Nanobody variants against an acyl carrier protein

A patch of exposed hydrocarbon beside a row of carboxylates poses two chemical problems for a binder: it has to shield the greasy side chains from water, and it has to leave the neighbouring charges either solvated or paired. The largely helical site studied here, on an acyl carrier protein from the Bacteroidota/Chlorobiota group, was a surface of this kind. All structures and effects on binding are computed estimates, not measurements.

Target sequence: MKEKIIGIMAEVFEMPINEFPTEITQGNIENWDSLKHLNLIVELEDAFDKSFEPEEIGEMTSMDKIIEMIEK

Starting nanobody: EVQLVESGGGLVQPGGSLTLSCAASGFISNYRMSAWYRQAPGKKRELVAGILSVGVAAYMDSVKGRFTISRDNAKNSVYLQMNSLRAEDTAVYYCATKAKPPSGKDKEKDKMLWGQGTLVTVSS

The predicted pose of the binder on its target:
Amino acid sequence: MKEKIIGIMAEVFEMPINEFPTEITQGNIENWDSLKHLNLIVELEDAFDKSFEPEEIGEMTSMDKIIEMIEK
Amino acid sequence: EVQLVESGGGLVQPGGSLTLSCAASGFISNYRMSAWYRQAPGKKRELVAGILSVGVAAYMDSVKGRFTISRDNAKNSVYLQMNSLRAEDTAVYYCATKAKPPSGKDKEKDKMLWGQGTLVTVSS
């Protein structure tokens, strides 16, 4: 699961996987602005066949929260 | 085949307002996100604003508080209200909509549909 999410992130953020920090959070990734966040949500919904609520979308700002919302 | 058609561009003085419209020529099922991009001469195209099908919107920092994206699902149209325009907002503005392919194949990624662009010039 994590590898699939990172692959999606690399495409959306337009950055190579080797530039990702150990702790993958919105605060640690400068390219992860609010617009990129919307693109990320769309790609995650498509990849995992999910539909996220507006409140969940706002919380999905770290790898751990993203996995938590996908596994719900 | 669905096409996006932008309108509402033009020449406006600094501090002025414009409303850009983007209409789809046909039905778009399973749309996920609509967005406005812009490209000034000699610069990379940049994402200006986006809105998800569930209504969550985001903006680039330099337009936040001045631009508002909205979507009218009944008219299959997306809008960009631009207020307090500045010279640096001068660009060709493109609308885009991310939707699943009509074939219904779940393994294909959502396709980004693009308009032809509408020119906005902010100059005194």

Residues are numbered sequentially along each chain, not by an antibody scheme. In the starting model, the binder's CDR2 residues Leu52, Val56 and Ala58 gathered around target Leu38. Binder Met33 in CDR1 lay against target Leu38 and Val42, and framework Leu47 covered target Leu35. On the acidic side, binder Arg32 in CDR1 and Lys98 in CDR3 formed salt bridges with target Glu45 and Glu43, respectively. Each candidate was built on the best design so far and compared with it.

Carrying Ile51Leu and Ala57Trp, the binder was predicted to bind less well than the starting design. Both original CDR2 residues had only grazed target Leu38, and the candidate could not be placed reliably on the target. A bulky indole or altered branching may have disturbed the loop, but such faint contacts did not explain the loss.

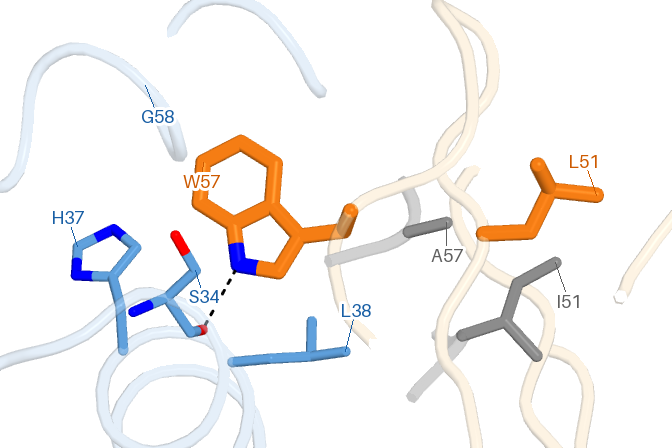
Binder Ala57Trp and Ile51Leu near target Ser34, His37, Leu38 and Gly58, with old side chains in gray, new ones in orange and target residues in blue. Throughout, dashed lines are the polar contacts of just the one model drawn; a bond that most other predictions lack is treated as absent in the text.

The sequence containing Leu52Tyr and Asp110Gln was modelled as binding more loosely. Binder Leu52 had rested on target Leu38 and Ile41, while binder Asp110 in CDR3 sat near the like charge of target Asp46. No dependable binding geometry emerged. Removing that repulsion might have helped, so a poor fit of the larger, rigid phenol seemed the likelier cause.

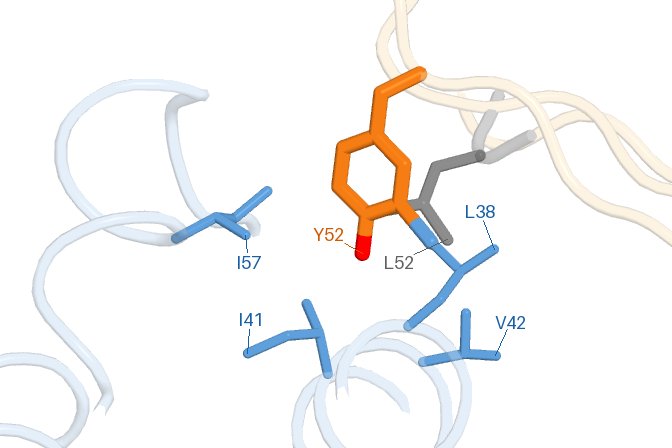
Binder Leu52Tyr with target Leu38, Ile41, Val42 and Ile57.

When Ala58Asn and Lys98Met were introduced, predicted binding weakened. Binder Ala58 had nestled against target Ser34, Leu35 and Leu38, and binder Lys98 had lain along target Val42 while pairing with Glu43. The new arrangement was uncertain. Methionine cannot form a salt bridge, and asparagine brings a polar amide to a mostly nonpolar spot, so either substitution could have been costly.

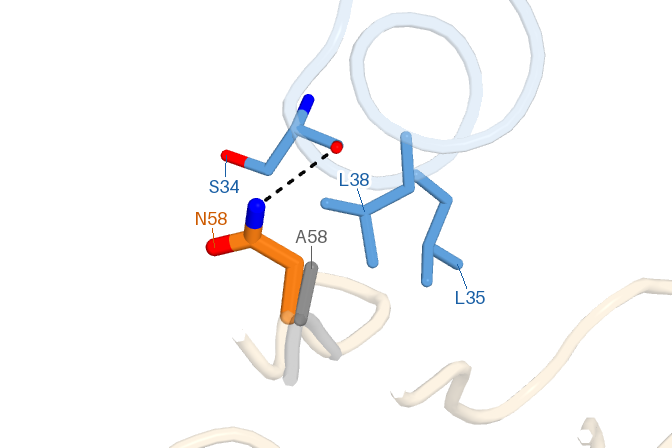
Binder Ala58Asn with target Ser34, Leu35 and Leu38.

With Ala58Leu and Glu108Arg made, computed recognition of the target deteriorated. Binder Glu108 in CDR3 had made no lasting contact, and the candidate found no convincing position. Leucine would suit the nonpolar character of target Leu35 and Leu38, so if binder position 58 was responsible, the difficulty was probably size.

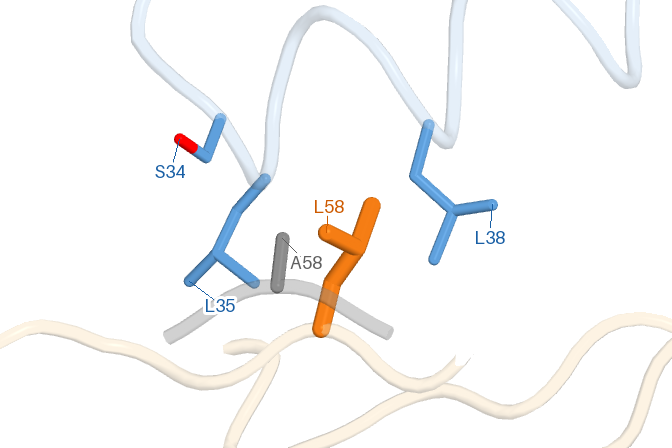
Binder Ala58Leu beside target Ser34, Leu35 and Leu38.

The Leu52Ile and Ala58Tyr form was expected to grip the target less tightly. Both substitutions altered side chains that had pressed on target Leu38, and the resulting complex was poorly defined. Isoleucine branches closer to the backbone than leucine, and tyrosine needs far more room than alanine. Either could have spoiled a close fit.

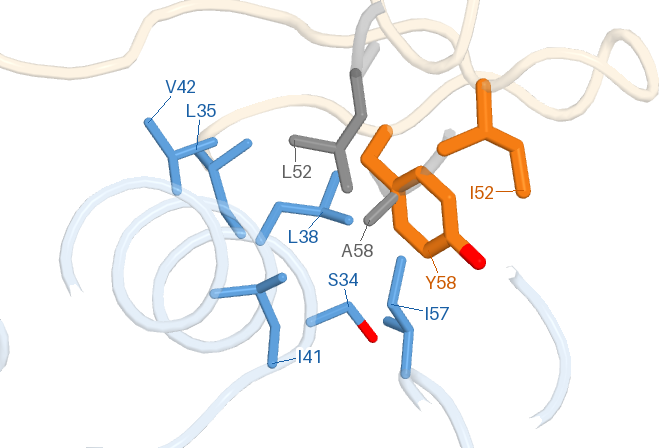
Binder Ala58Tyr and Leu52Ile with target Ser34, Leu35, Leu38, Ile41, Val42 and Ile57.

Carrying Arg32Ser and Val54Phe, the binder was impaired in predicted binding. Binder Arg32 had leaned on target Val42 as well as pairing with Glu45, whereas binder Val54 in CDR2 had only brushed target Phe52 and Ile57. New contacts could not be assigned with confidence. The loss of a long cationic side chain and the addition of a large ring were both plausible causes.

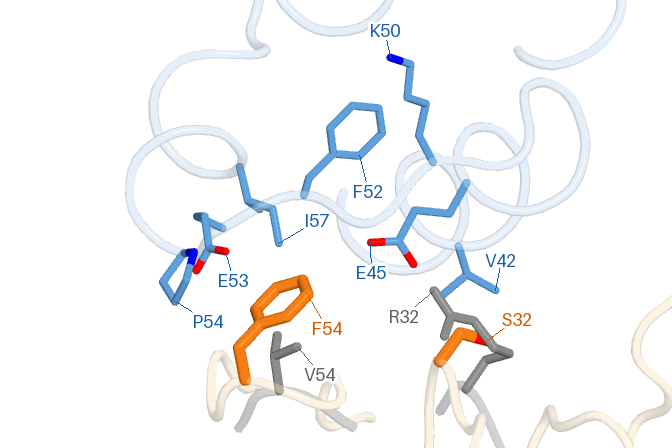
Binder Val54Phe and Arg32Ser with target Val42, Glu45, Lys50, Phe52, Glu53, Pro54 and Ile57.

The sequence containing Lys109Val and Asp110Pro was predicted to bind with about the same tightness. In CDR3, binder Val109 lost the lysine's marginal contact with target Asp46, and binder Pro110 only skimmed that residue, no longer presenting a like charge. Either these side chains contributed little or their effects cancelled. The starting design remained the best design so far.

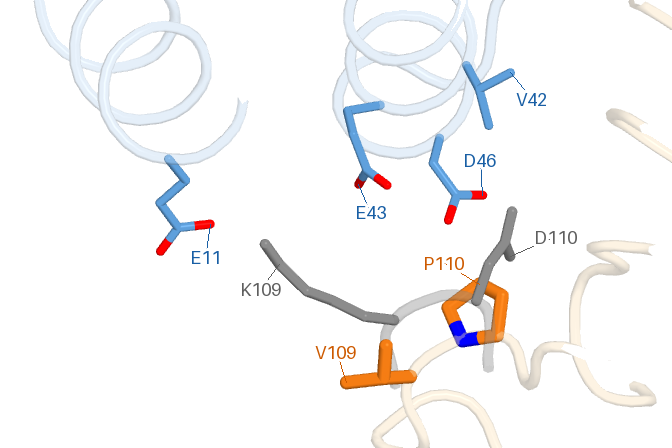
Binder Asp110Pro and Lys109Val with target Glu11, Val42, Glu43 and Asp46.

When Ile51Thr and Ala58Ser were introduced, modelled binding weakened. Binder Ile51 had been at the fringe of target Leu38 and binder Ala58 directly against it, and the candidate had no reliable placement. Serine is only a little larger than alanine, so crowding was a less persuasive explanation here. A hydroxyl may have been costly to bury, or threonine may have supported CDR2 less well.

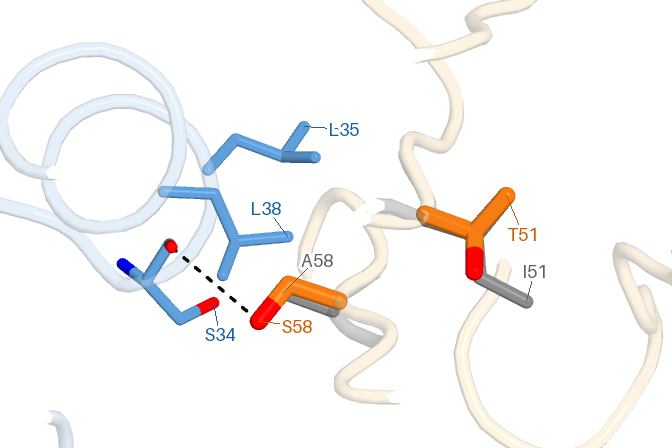
Binder Ala58Ser and Ile51Thr with target Ser34, Leu35 and Leu38.

With Gly50Ile and Ala58Phe made, recognition was predicted to deteriorate. Binder Gly50 in CDR2 had lightly touched target Leu35 and Leu38, the same leucines that binder Ala58 lay against. The complex became uncertain. Both substitutions added hydrophobic bulk, which probably could not help where the binder's backbone already ran close to the target.

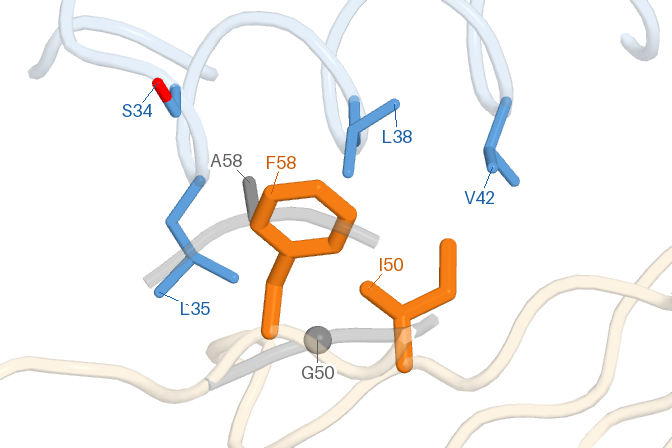
Binder Ala58Phe and Gly50Ile with target Ser34, Leu35, Leu38 and Val42.

The Leu52Lys and Tyr59Ile form was computed to grip less tightly. Binder Tyr59 in CDR2 had made only glancing contact with target Ser34 and Leu35, while binder Leu52 had covered target Leu38 and Ile41. No trustworthy geometry resulted. Burying an unpaired charge against hydrocarbon is expensive, which made lysine the stronger suspect, although it was not tested alone.

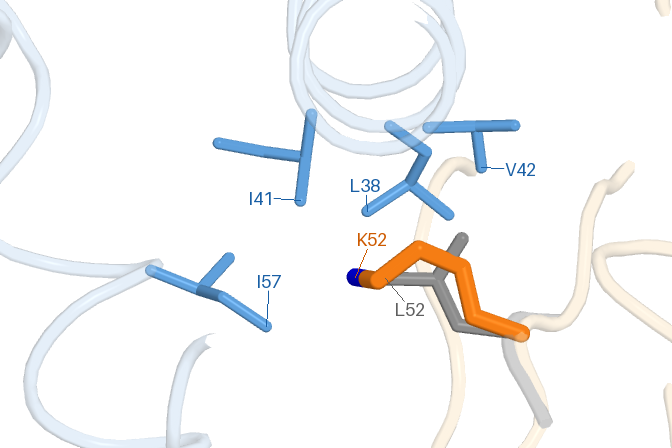
Binder Leu52Lys, superimposed on the earlier design's pose, with target Leu38, Ile41, Val42 and Ile57.

Carrying Arg32His and Ala58Tyr, the binder showed poorer predicted binding. Its position on the target was unresolved. Histidine is shorter than arginine and mostly neutral, so it was unlikely to preserve the bridge to target Glu45. However, tyrosine at binder position 58 had already accompanied a loss with a different partner, and crowding near target Leu35 and Leu38 could account for both results.

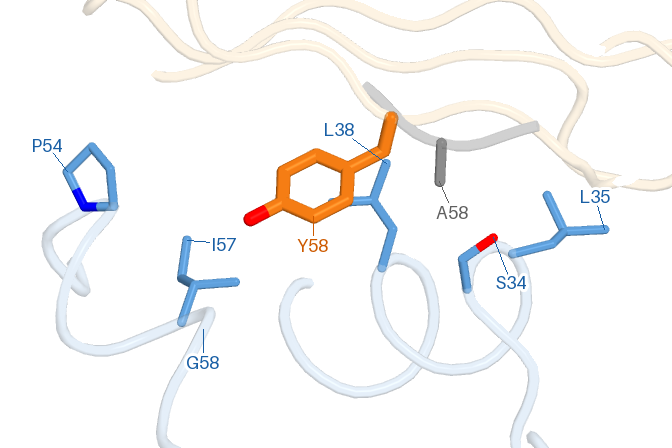
Binder Ala58Tyr with target Ser34, Leu35, Leu38, Pro54, Ile57 and Gly58.

The sequence containing Leu52Met and Lys109Tyr was modelled as binding about as tightly as the starting design. Binder Met52 kept the contacts with target Leu38 and Ile41 and also reached Val42 and Ile57. Binder Tyr109 grazed target Glu43, where the lysine had grazed Asp46. A flexible nonpolar chain thus appeared acceptable at position 52, but the wider contact brought no clear gain, and neither substitution was kept.

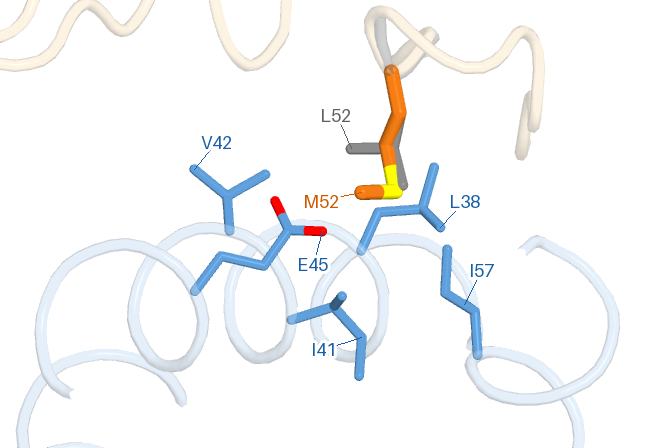
Binder Leu52Met with target Leu38, Ile41, Val42, Glu45 and Ile57.

When Arg32Gln and Asp106Leu were introduced, predicted binding improved. Binder Gln32 stayed against target Val42 and exchanged the Glu45 salt bridge for a hydrogen bond to target Asp46. New salt bridges joined binder Lys98 to target Asp46 and binder Lys100 to target Asp49. Binder position 106 in CDR3 had no persistent contact before or after, though removing its negative charge may have eased the loop's approach to an acidic surface. The contributions could not be separated, and both substitutions were carried forward.

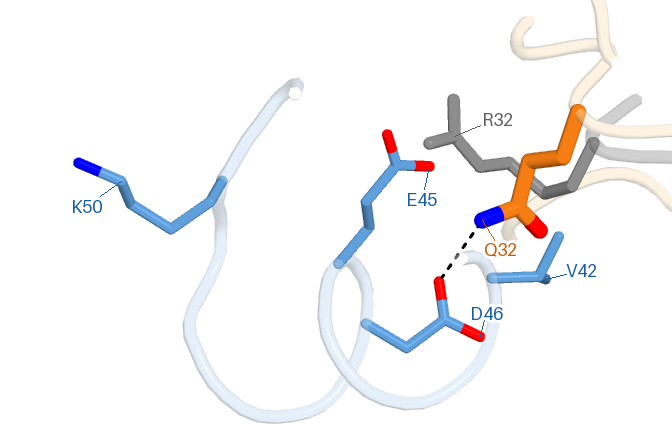
Binder Arg32Gln with target Val42, Glu45, Asp46 and Lys50.

With Val54Met and Lys98Tyr made, computed recognition deteriorated sharply. In the best design so far, binder Val54 rested on target Pro54, and binder Lys98 lay across target Val42 to pair with Glu43 and Asp46. The candidate had no well-defined bound position. Tyrosine could not replace those salt bridges, a likely source of the loss, although the longer methionine may also have fitted poorly.

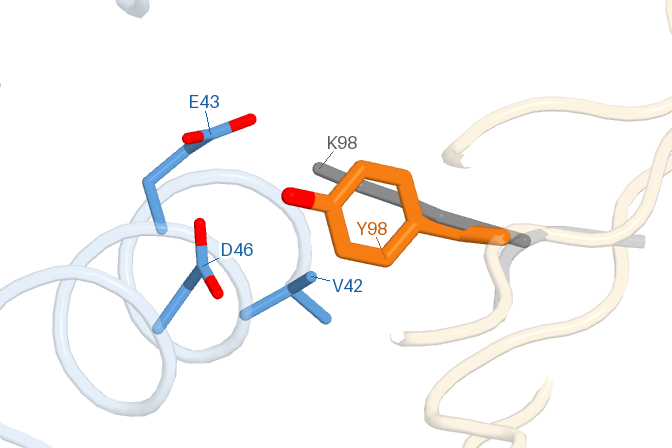
Binder Lys98Tyr with target Val42, Glu43 and Asp46.

The Ala57Ile and Lys98Arg form was predicted to grip more tightly. Binder Arg98 kept the lysine's contacts with target Val42, Glu43 and Asp46, and binder Ile57, like the alanine, only brushed target Leu38. The unchanged partners did not explain the gain. A broad guanidinium group may have engaged neighbouring carboxylates better, or the beta-branched isoleucine may have steadied CDR2. Both substitutions were retained.

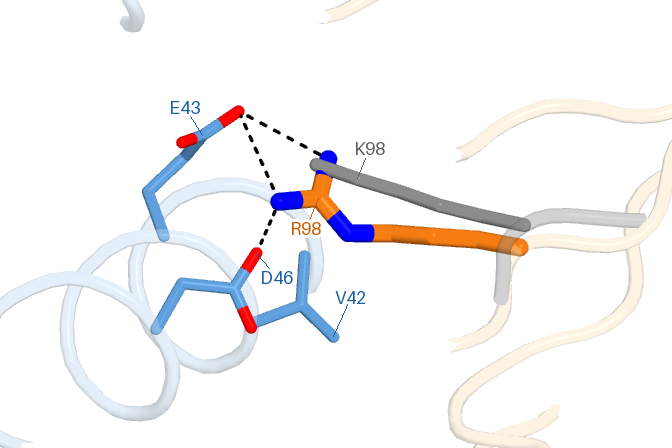
Binder Lys98Arg beside target Val42, Glu43 and Asp46.

Carrying Gln32Asn and Leu52Ser, the binder was greatly impaired in predicted binding. Binder Gln32 had hydrogen-bonded to target Asp46, and binder Leu52 had lain against target Leu38. The candidate could not be positioned with any certainty. The shorter amide may have fallen out of reach, while serine would have offered little cover for the hydrophobic patch.

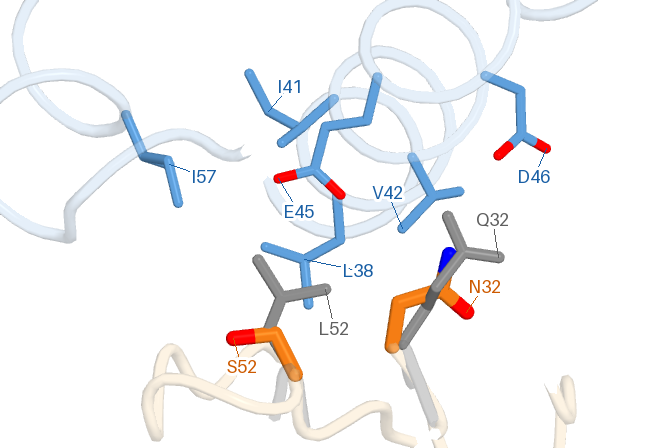
Binder Gln32Asn and Leu52Ser, superimposed on the earlier design's pose, with target Leu38, Ile41, Val42, Glu45, Asp46 and Ile57.

The sequence containing Gln32Lys and Met112Glu was computed to bind more tightly. Binder Lys32 gave up the hydrogen bond to target Asp46 and only skimmed target Val42, Glu45 and Ser51. Binder position 112 in CDR3 had no stable contact in either form. Elsewhere, binder Lys100 switched from target Asp49 to Asp46, binder Asp110 gained a backbone hydrogen bond to target Asp46 despite bringing like charges close, and binder Val56 lost its packing against target Ile57. These mixed changes suggested a resettling of CDR3 but gave no clear cause. Both substitutions were kept.

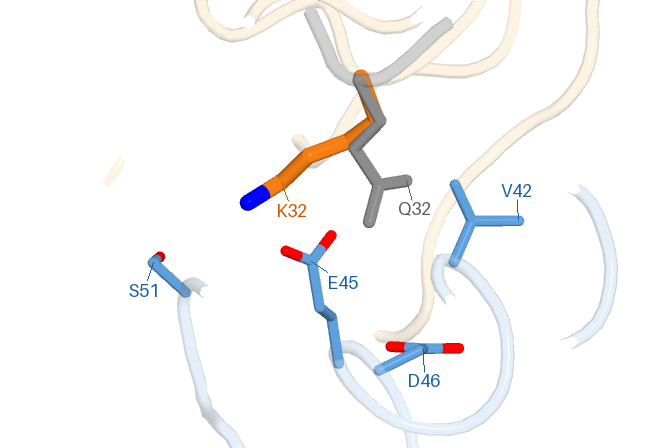
Binder Gln32Lys with target Val42, Glu45, Asp46 and Ser51.

When Gly50Leu and Tyr59Arg were introduced, predicted binding weakened greatly. Binder Leu50 pressed on target Leu38, which the glycine had scarcely reached, and binder Arg59 kept the tyrosine's faint contact with target Ser34 and Leu35. Binder Met33, however, lost its packing against target Leu38. The added leucine may have displaced an established contact, though an effect of the arginine could not be excluded. Neither substitution was kept.

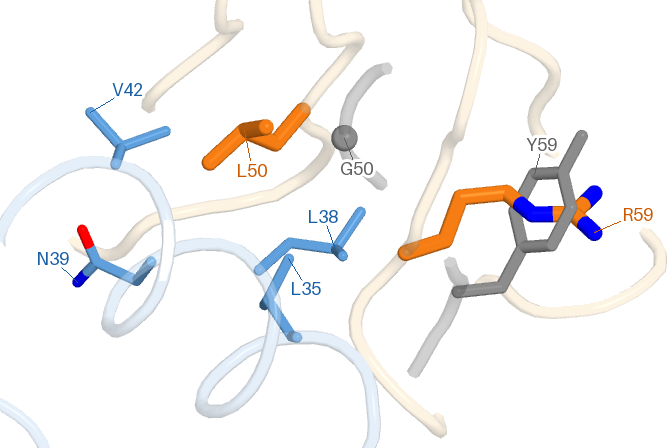
Binder Gly50Leu and Tyr59Arg with target Leu35, Leu38, Asn39 and Val42.

The highest-ranked variant overall differed from the start by Arg32Lys, Ala57Ile, Lys98Arg, Asp106Leu and Met112Glu. It was predicted to bind far better than the starting design, with a confidently modelled interface.

Final sequence: EVQLVESGGGLVQPGGSLTLSCAASGFISNYKMSAWYRQAPGKKRELVAGILSVGVIAYMDSVKGRFTISRDNAKNSVYLQMNSLRAEDTAVYYCATRAKPPSGKLKEKDKELWGQGTLVTVSS

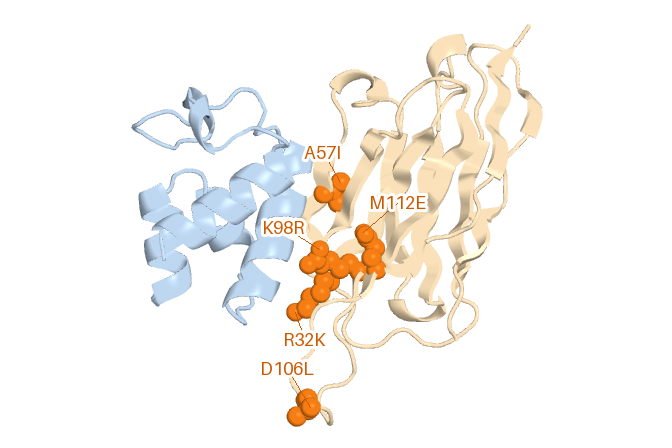
The whole final complex, with the target in pale blue, the binder in pale orange and side chains that differ from the start as orange spheres.

Over the hydrophobic patch, the predictions favored a close nonpolar fit. Binder Met33, Leu52, Val56 and Ala58 surrounded target Leu38, binder Leu47 covered target Leu35, and binder Val54 and Val56 met target Pro54. Binder position 52 accepted leucine or methionine, whereas candidates with an aromatic, beta-branched, charged or small polar residue there fared worse. Every candidate that replaced binder Ala58 or enlarged Gly50 or Val54 also lost ground, which argued against added bulk at those sites.

Along the acidic edge, the predictions favored a long cationic side chain at binder position 98, arginine in the best variant, lying over target Val42 and pairing with Glu43 and Asp46. Binder Lys100 and a backbone hydrogen bond involving binder Asp110 also engaged target Asp46, while a salt bridge to target Glu45 was dispensable. Because substitutions always came in pairs, these preferences remained inferences. Taken together, they favored keeping the positive charge at binder position 98 and avoiding crowding or polarity around target Leu38.